The target is a putative Fe-S-cluster oxidoreductase from Archaeoglobales, possibly a single domain of it. Its binding site combines hydrophobic helix residues with neighbouring strands and partly acidic loops.

Target sequence: MRIDCRIDGEFCGKCCYETEMPLSKSDIERITSLGYNESEFAVEVNGVKQLRNVDGRCFFLEDNICTIYPYRPEGCRIYPFIYDEERDRIIVDEICPKKDEIERSISHEEIKKIFNRLIRLIKEIYG

Starting nanobody, numbered sequentially along the chain: QVQLVESGGGLVQPGGSLRLSCVASGFTLSYYDMNWFRQAPGKEREFVAGVDWSGSSTYYADSVKGRFTVSRDDAKNTVYLQMNSLKPEDTGVYYCKRDQSRFQKPLWGQGTQVTVSS

Computed backbone of the complex, before any changes:
């Protein structure tokens, strides 16, 4: 499923404000291969690397657009899907303005792929 | 498996004290901000107290400031709520909550009953 993150013809950038997006080692390697230094875009918080904010917004957010969109962290690729541990399933984040649209259109096969990606990412970052 | 379990509730007289515990299982507490909420019969859950992942920032609802203290012991995977000078209006079911993260829906405990009456 392809999620259209546009509102009124412009990209929504809401998930990129006050972001606390954790980064895997693969994420960091992919972004550094574009020519960035890790210290520019990442900070360490309680043993976990995460995207750095500048003035309350993701380092890579310019004019409501992610400047590294094709290379963005895995968590950013999976968002707005999050893990519901009580029910052992993924759900769409309540704050996503496209929640109802996404839930109506996503197939079971897409859900299974996203679930596996998210579980793998959680394990890679938190162990 | 993954869960939060509250304990330490009970019946207490006005002016008394209780210490609630919230034990986390199946995940490492130190990565997460943690909160206490309460719910009186017929009312919505309301925020009581919170502590950030580092333990350096705490915050409280106005109705409990100066009487309640939230803390965490990440080595024991446990959050505490010390409740002093209890009042009848503190009566309710107290819930521990792990805040939503970028990857995970909020997690709620099952609650522990606190009853303040003479």
């Amino acid at each position: 499923m392809r999620i259209d993150c546009r509102i009124d013809g412009e990209f929504c950038g809401k998930c990129c404000y006050e972001t606390e997006m954790p980064l895997s080692k693969s994420d960091i390697e992919r972004i550094t291969s574009l020519g960035y230094n890790e210290s520019e875009f990442a900070v360490e918080v309680n043993g976990v690397k995460q995207l750095r904010n500048v003035d309350g917004r993701c380092f890579f957010l310019e004019d409501n657009i992610c400047t590294i969109y094709p290379y963005r962290p895995e968590g950013c690729r999976i968002y707005p899907f999050i893990y519901d541990e009580e029910r052992d399933r993924i759900i769409v984040d309540e704050i996503c303005p496209k929640k109802d649209e996404i839930e109506r259109s996503i197939s079971h096969e897409e859900i299974k792929k996203i679930f596996n990606r998210l579980i793998r990412l959680i394990k890679e970052i938190y162990g | 498996q993954v869960q939060l379990v509250e304990s330490g509730g009970g019946l207490v007289q006005p002016g008394g004290s209780l210490r609630l515990s919230c034990v986390a299982s199946g995940f490492t507490l130190s990565y997460y901000d943690m909160n206490w909420f309460r719910q009186a019969p017929g009312k919505e859950r309301e925020f009581v107290a919170g502590v950030d992942w580092s333990g350096s920032s705490t915050y409280y609802a106005d109705s409990v400031k100066g009487r309640f203290t939230v803390s965490r012991d990440d080595a024991k995977n446990t959050v505490y709520l010390q409740m002093n000078s209890l009042k009848p209006e503190d009566t309710g079911v107290y819930y521990c909550k792990r805040d939503q993260s970028r990857f995970q829906k909020p997690l709620w405990g099952q609650g522990t009953q606190v009853t303040v009456s003479s």

All structures and binding effects here are computed, not measured. Each trial makes one replacement in the template, the best nanobody so far.

## Trial 1: S101->I

Problem: S101, in CDR3, has no steady target contact. Is S101->I predicted to bind worse than the template?

Solution: Yes, far worse. The model cannot place the variant reliably, and the contacts do not explain why.

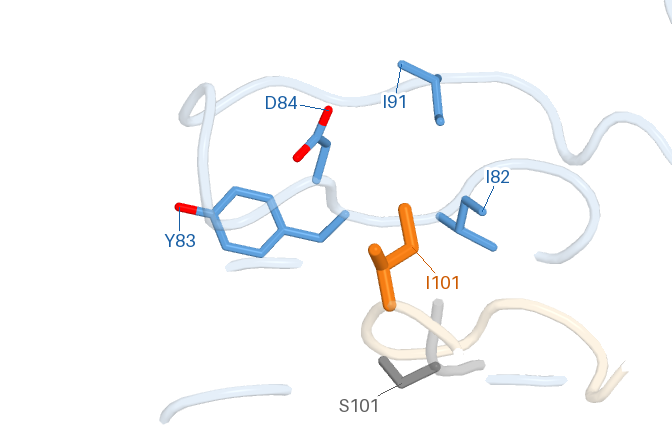
S101->I near the target's I82, Y83, D84 and I91, with the old side chain gray, the new orange and target residues blue. Each close-up shows one of several predicted models, with close polar atoms joined by dashes; a bond that most other predictions lack is treated as absent in the text.

## Trial 2: L107->Q

Problem: L107, in CDR3, rests against the target's E86. Could you say whether L107->Q is predicted to be favourable?

Solution: It is strongly unfavourable, leaving the pose uncertain. A polar amide may substitute poorly for leucine's nonpolar surface.

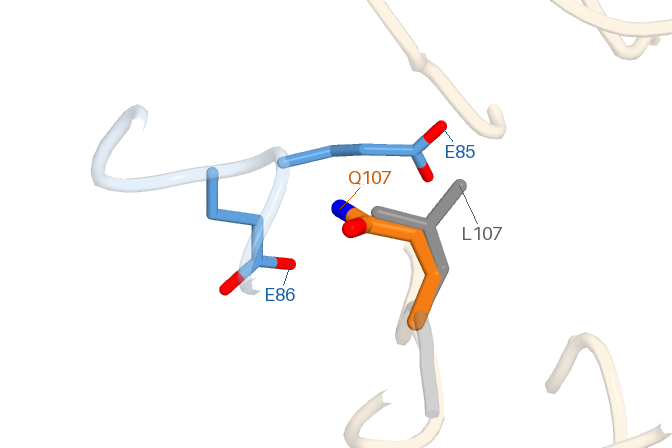
L107->Q laid onto the earlier pose, beside the target's E85 and E86.

## Trial 3: Q100->S

Problem: Q100, in CDR3, touches the target's I82 and hydrogen-bonds to its D93. Is Q100->S an expected help, a hindrance, or neither?

Solution: A hindrance. No dependable pose emerges; serine is probably too short to reach both partners.

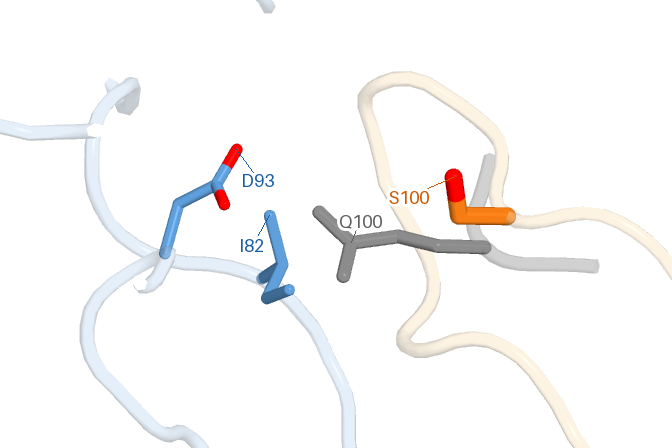
Q100->S with the target's I82 and D93.

## Trial 4: Y31->W

Problem: Y31, in CDR1, lies against the target's V48 and Y126. What is the likely effect of Y31->W?

Solution: A large predicted loss in binding, with no trustworthy pose. The bigger ring system may not fit here.

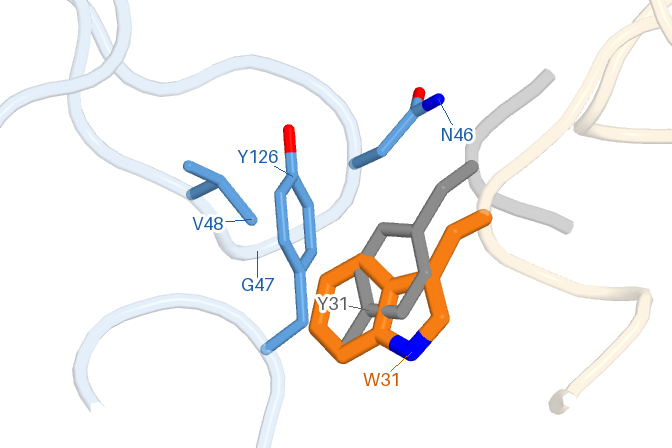
Y31->W with the target's N46, V48 and Y126.

## Trial 5: K105->M

Problem: K105, in CDR3, pairs its backbone with the target's Y83, touches I91, and forms a salt bridge with D84, though positive R87 is nearby. Should K105->M be avoided?

Solution: Yes, predicted binding drops sharply and the pose becomes uncertain. Methionine keeps a long chain, so the missing charge may matter.

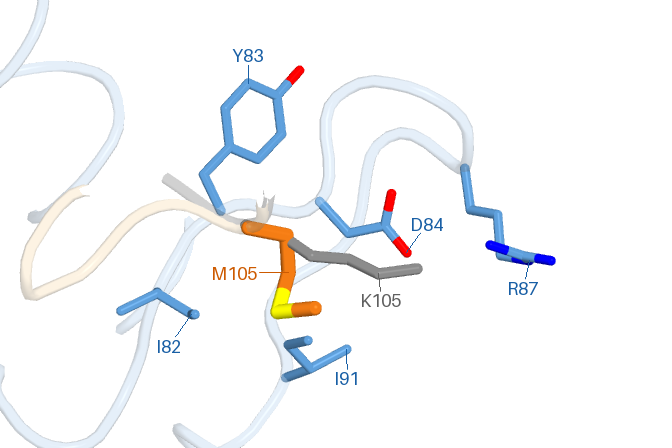
K105->M laid onto the earlier pose, near the target's Y83, D84, R87 and I91.

## Trial 6: Q100->H

Problem: Q100 still spans the target's I82 and D93. How does predicted affinity change with Q100->H?

Solution: It falls, and the placement is unreliable. Histidine can hydrogen-bond, but, like serine, may lack glutamine's flexible reach.

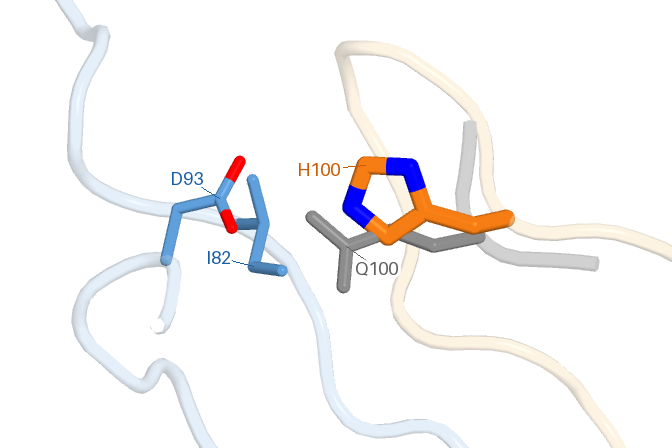
Q100->H with the target's I82 and D93.

## Trial 7: R102->N

Problem: R102, in CDR3, hydrogen-bonds to the target's C15 backbone and lies along T19, M21 and P22. Is R102->N predicted to bind worse?

Solution: Yes, worse, with no settled pose. Asparagine is probably too short to cover this loop and reach C15.

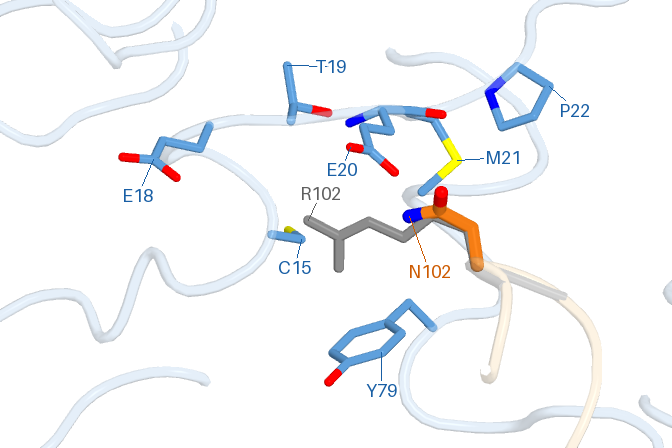
R102->N with the target's C15, T19, M21 and P22.

## Trial 8: Y31->I

Problem: Y31 still contacts the target's V48 and Y126. Would the model find Y31->I favourable?

Solution: No, unfavourable, and the pose is doubtful. Since tryptophan also loses, tyrosine's shape or hydroxyl seems to matter beyond hydrophobicity.

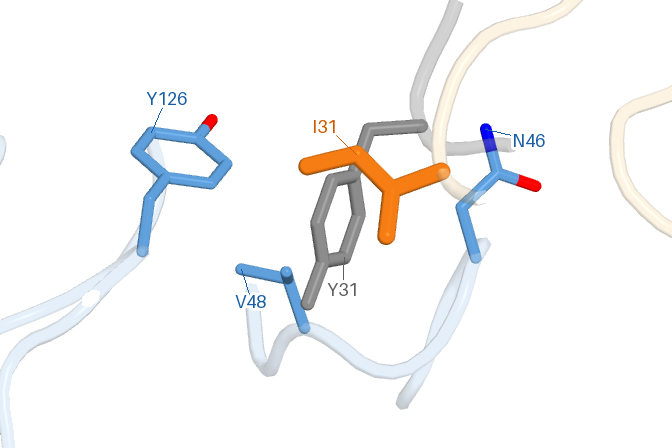
Y31->I with the target's N46, V48 and Y126.

## Trial 9: W53->S

Problem: W53, in CDR2, leans on the target's V45 and N46. What is your verdict on W53->S for predicted binding?

Solution: A help, and it enters the template. S53 makes a backbone hydrogen bond with the target's N46; shedding bulk may let the loops meet more comfortably.

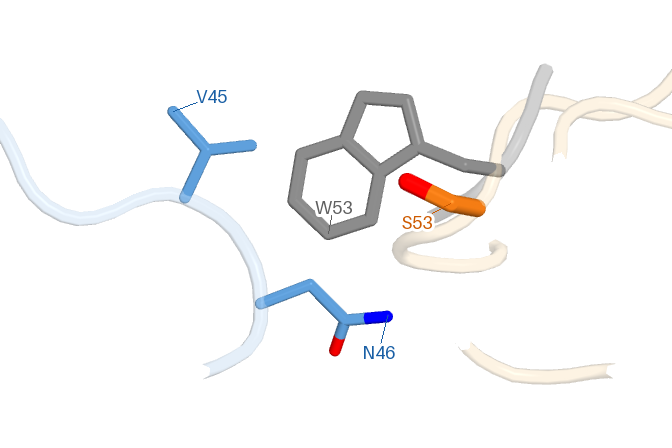
W53->S with the target's V45 and N46.

## Trial 10: K105->L

Problem: K105 retains its contacts with the target's Y83, D84 and I91. What is K105->L likely to do?

Solution: Predicted binding falls steeply, without a credible pose. Two hydrophobic substitutes now lose, suggesting a preference for lysine's charged, water-compatible tip.

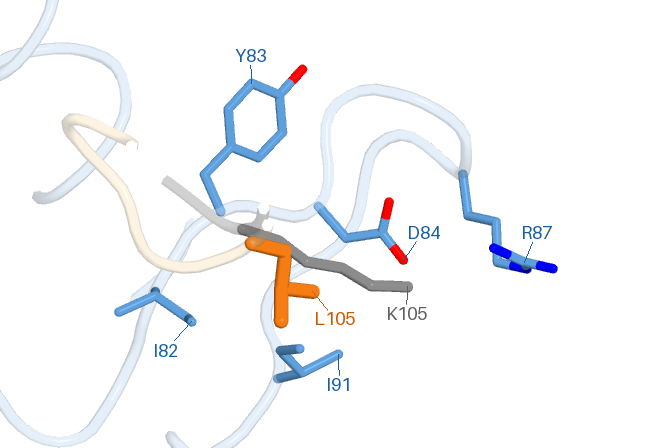
K105->L laid onto the earlier pose, near the target's Y83, D84, R87 and I91.

## Trial 11: D33->H

Problem: D33, in CDR1, makes no lasting target contact. Should D33->H be avoided?

Solution: No, it boosts predicted binding and joins S53 in the template. H33 touches and hydrogen-bonds to the target's E20, plausibly turning an acid facing an acid into a useful pair. The binder's Q100 regains a lapsed contact with I82, while its F103 loses G75.

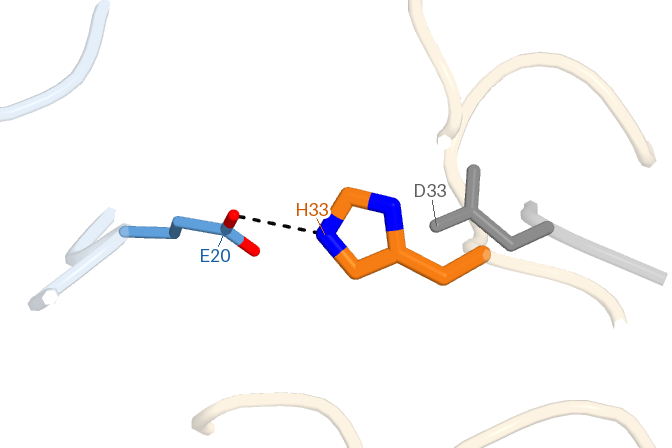
D33->H with the target's E20.

## Trial 12: R102->G

Problem: R102 now contacts the target's M21, P22 and C15 backbone. What happens to predicted affinity with R102->G?

Solution: It falls sharply. Glycine only grazes the target, and the binder's Q100 and Q104 lose packing too. Arginine may both anchor and steady CDR3.

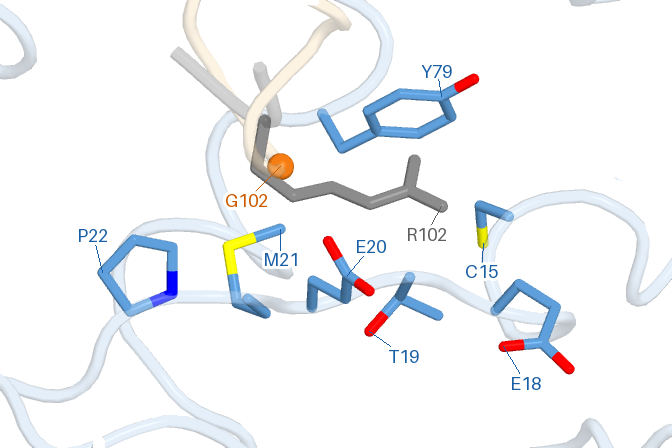
R102->G with the target's C15, E20, M21, P22 and Y79.

## Trial 13: R102->I

Problem: R102 keeps those links to the target's C15, M21 and P22. Is R102->I predicted to bind worse?

Solution: Yes, far worse. The pose shifts: I102 pairs its backbone with the target's Y83 and touches I122, while the binder's V2, Q100 and F103 lose contacts. Again, arginine's reach and polar tip appear important.

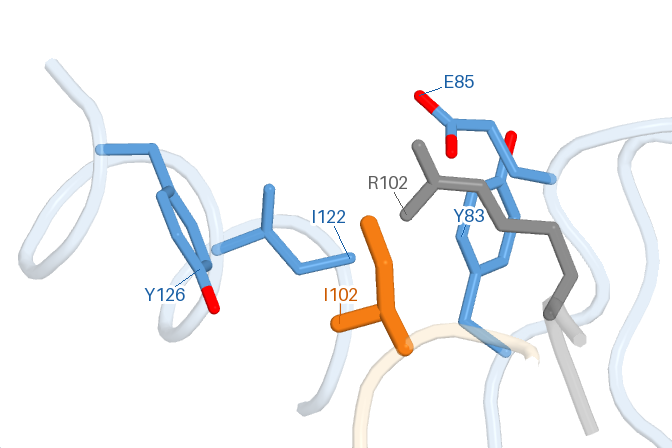
R102->I, with the old binder laid onto the new pose, near the target's Y83, E85, I122 and Y126.

## Trial 14: F103->I

Problem: F103, in CDR3, nestles among the target's M21, P22, L118, L121, I122, I125 and Y126, and pairs its backbone with Y83. Is F103->I predicted to be favourable?

Solution: No, strongly unfavourable. I103 keeps the backbone bond but touches only P22, L121 and I122, apparently underfilling the pocket. The binder's R102 loses its C15 bond, and its Q104 loses packing.

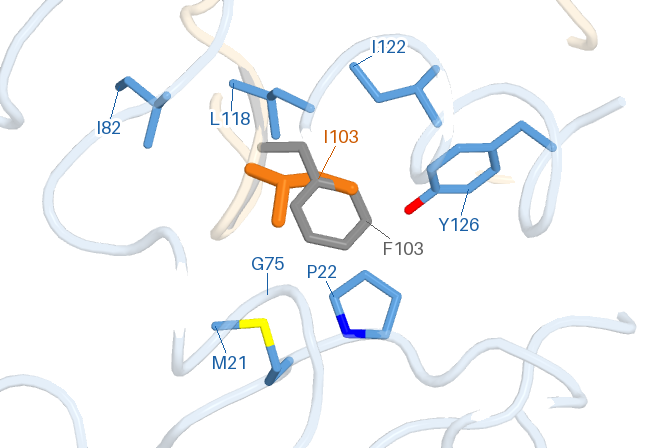
F103->I with the target's M21, P22, L118, I122 and Y126.

## Trial 15: Q104->L

Problem: Q104, in CDR3, touches the target's Y83 and E85, hydrogen-bonding to the latter. Would you expect Q104->L to help, hinder, or do neither?

Solution: It is a major predicted hindrance. Leucine touches both residues but cannot supply the hydrogen bond, the likely cost. The binder's Q100 also loses I82, although its F103 regains G75.

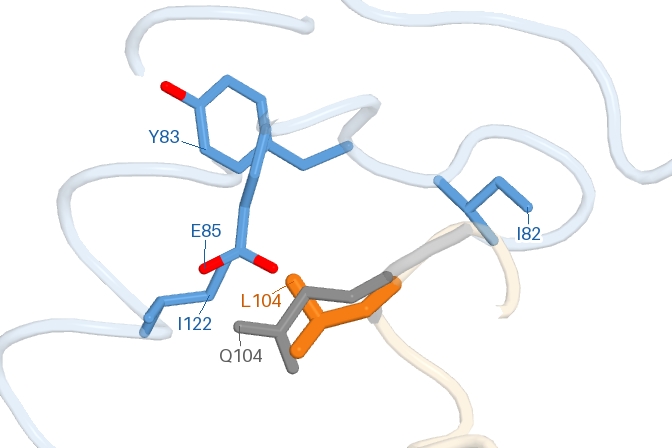
Q104->L with the target's Y83 and E85.

## Trial 16: S53->T

Problem: S53 makes a backbone hydrogen bond with the target's N46. What is the likely effect of S53->T?

Solution: No real predicted change, so serine stays. Threonine merely brushes the target's V45 and N46, suggesting that smallness matters more than that bond.

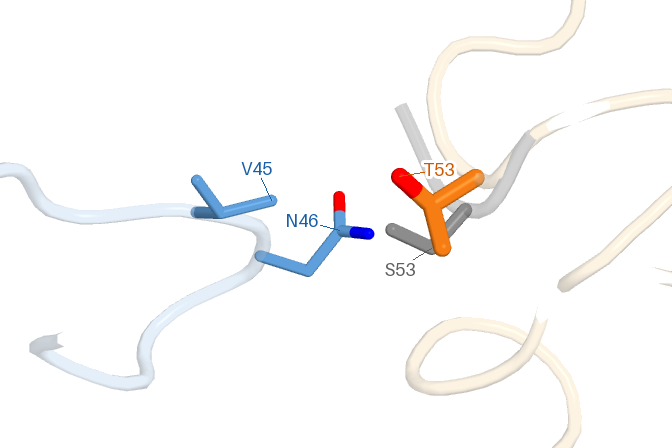
S53->T with the target's V45 and N46.

## Trial 17: L107->I

Problem: L107 still rests against the target's E86. Should L107->I be avoided?

Solution: No, predicted binding improves, and the template takes it. I107 keeps the E86 contact and, unlike glutamine, stays nonpolar. The binder's F103 regains G75, but its Q104 loses Y83 and its K105 loses the D84 salt bridge. These contacts do not readily explain the gain.

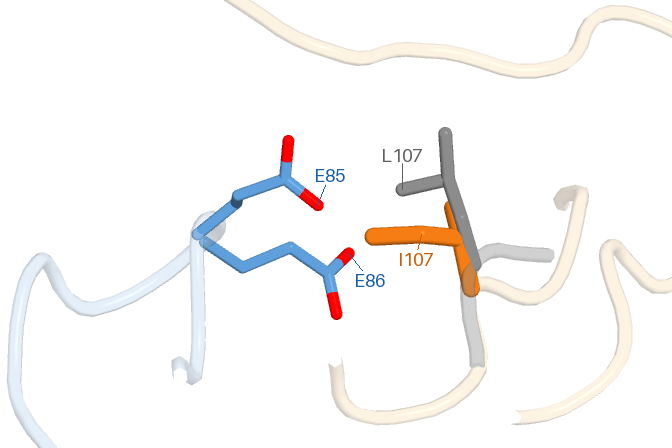
L107->I with the target's E85 and E86.

## The resulting design

The best design carries D33->H + W53->S + L107->I. It is predicted to bind far better than the start, with moderate confidence in the interface.

Final sequence: QVQLVESGGGLVQPGGSLRLSCVASGFTLSYYHMNWFRQAPGKEREFVAGVDSSGSSTYYADSVKGRFTVSRDDAKNTVYLQMNSLKPEDTGVYYCKRDQSRFQKPIWGQGTQVTVSS

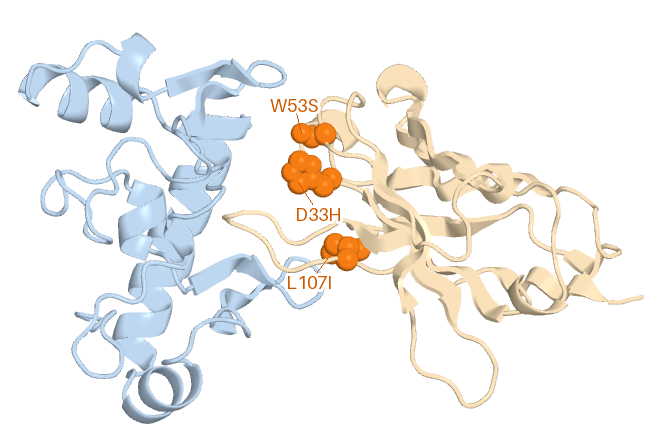
The final complex, target pale blue and binder pale orange, with side chains that differ from the start as orange spheres.

## What this target wants

The predictions favour an interface carried by the binder's CDR3. Aromatic F103 fills the hydrophobic pocket, and both it and K105 pair backbones with the target's Y83. Around them, long polar side chains are preferred: R102 reaches the target's C15, Q100 its D93, and Q104 its E85. Lysine is favoured at 105, although its salt bridge appears dispensable.

Elsewhere on the binder, the predictions favour tyrosine at 31, histidine at 33 facing the target's E20, serine or threonine at 53, and isoleucine at 107. They discourage shortening residues 100, 102 or 103, putting hydrophobic side chains at 101, 104 or 105, tryptophan at 31 or 53, and glutamine at 107.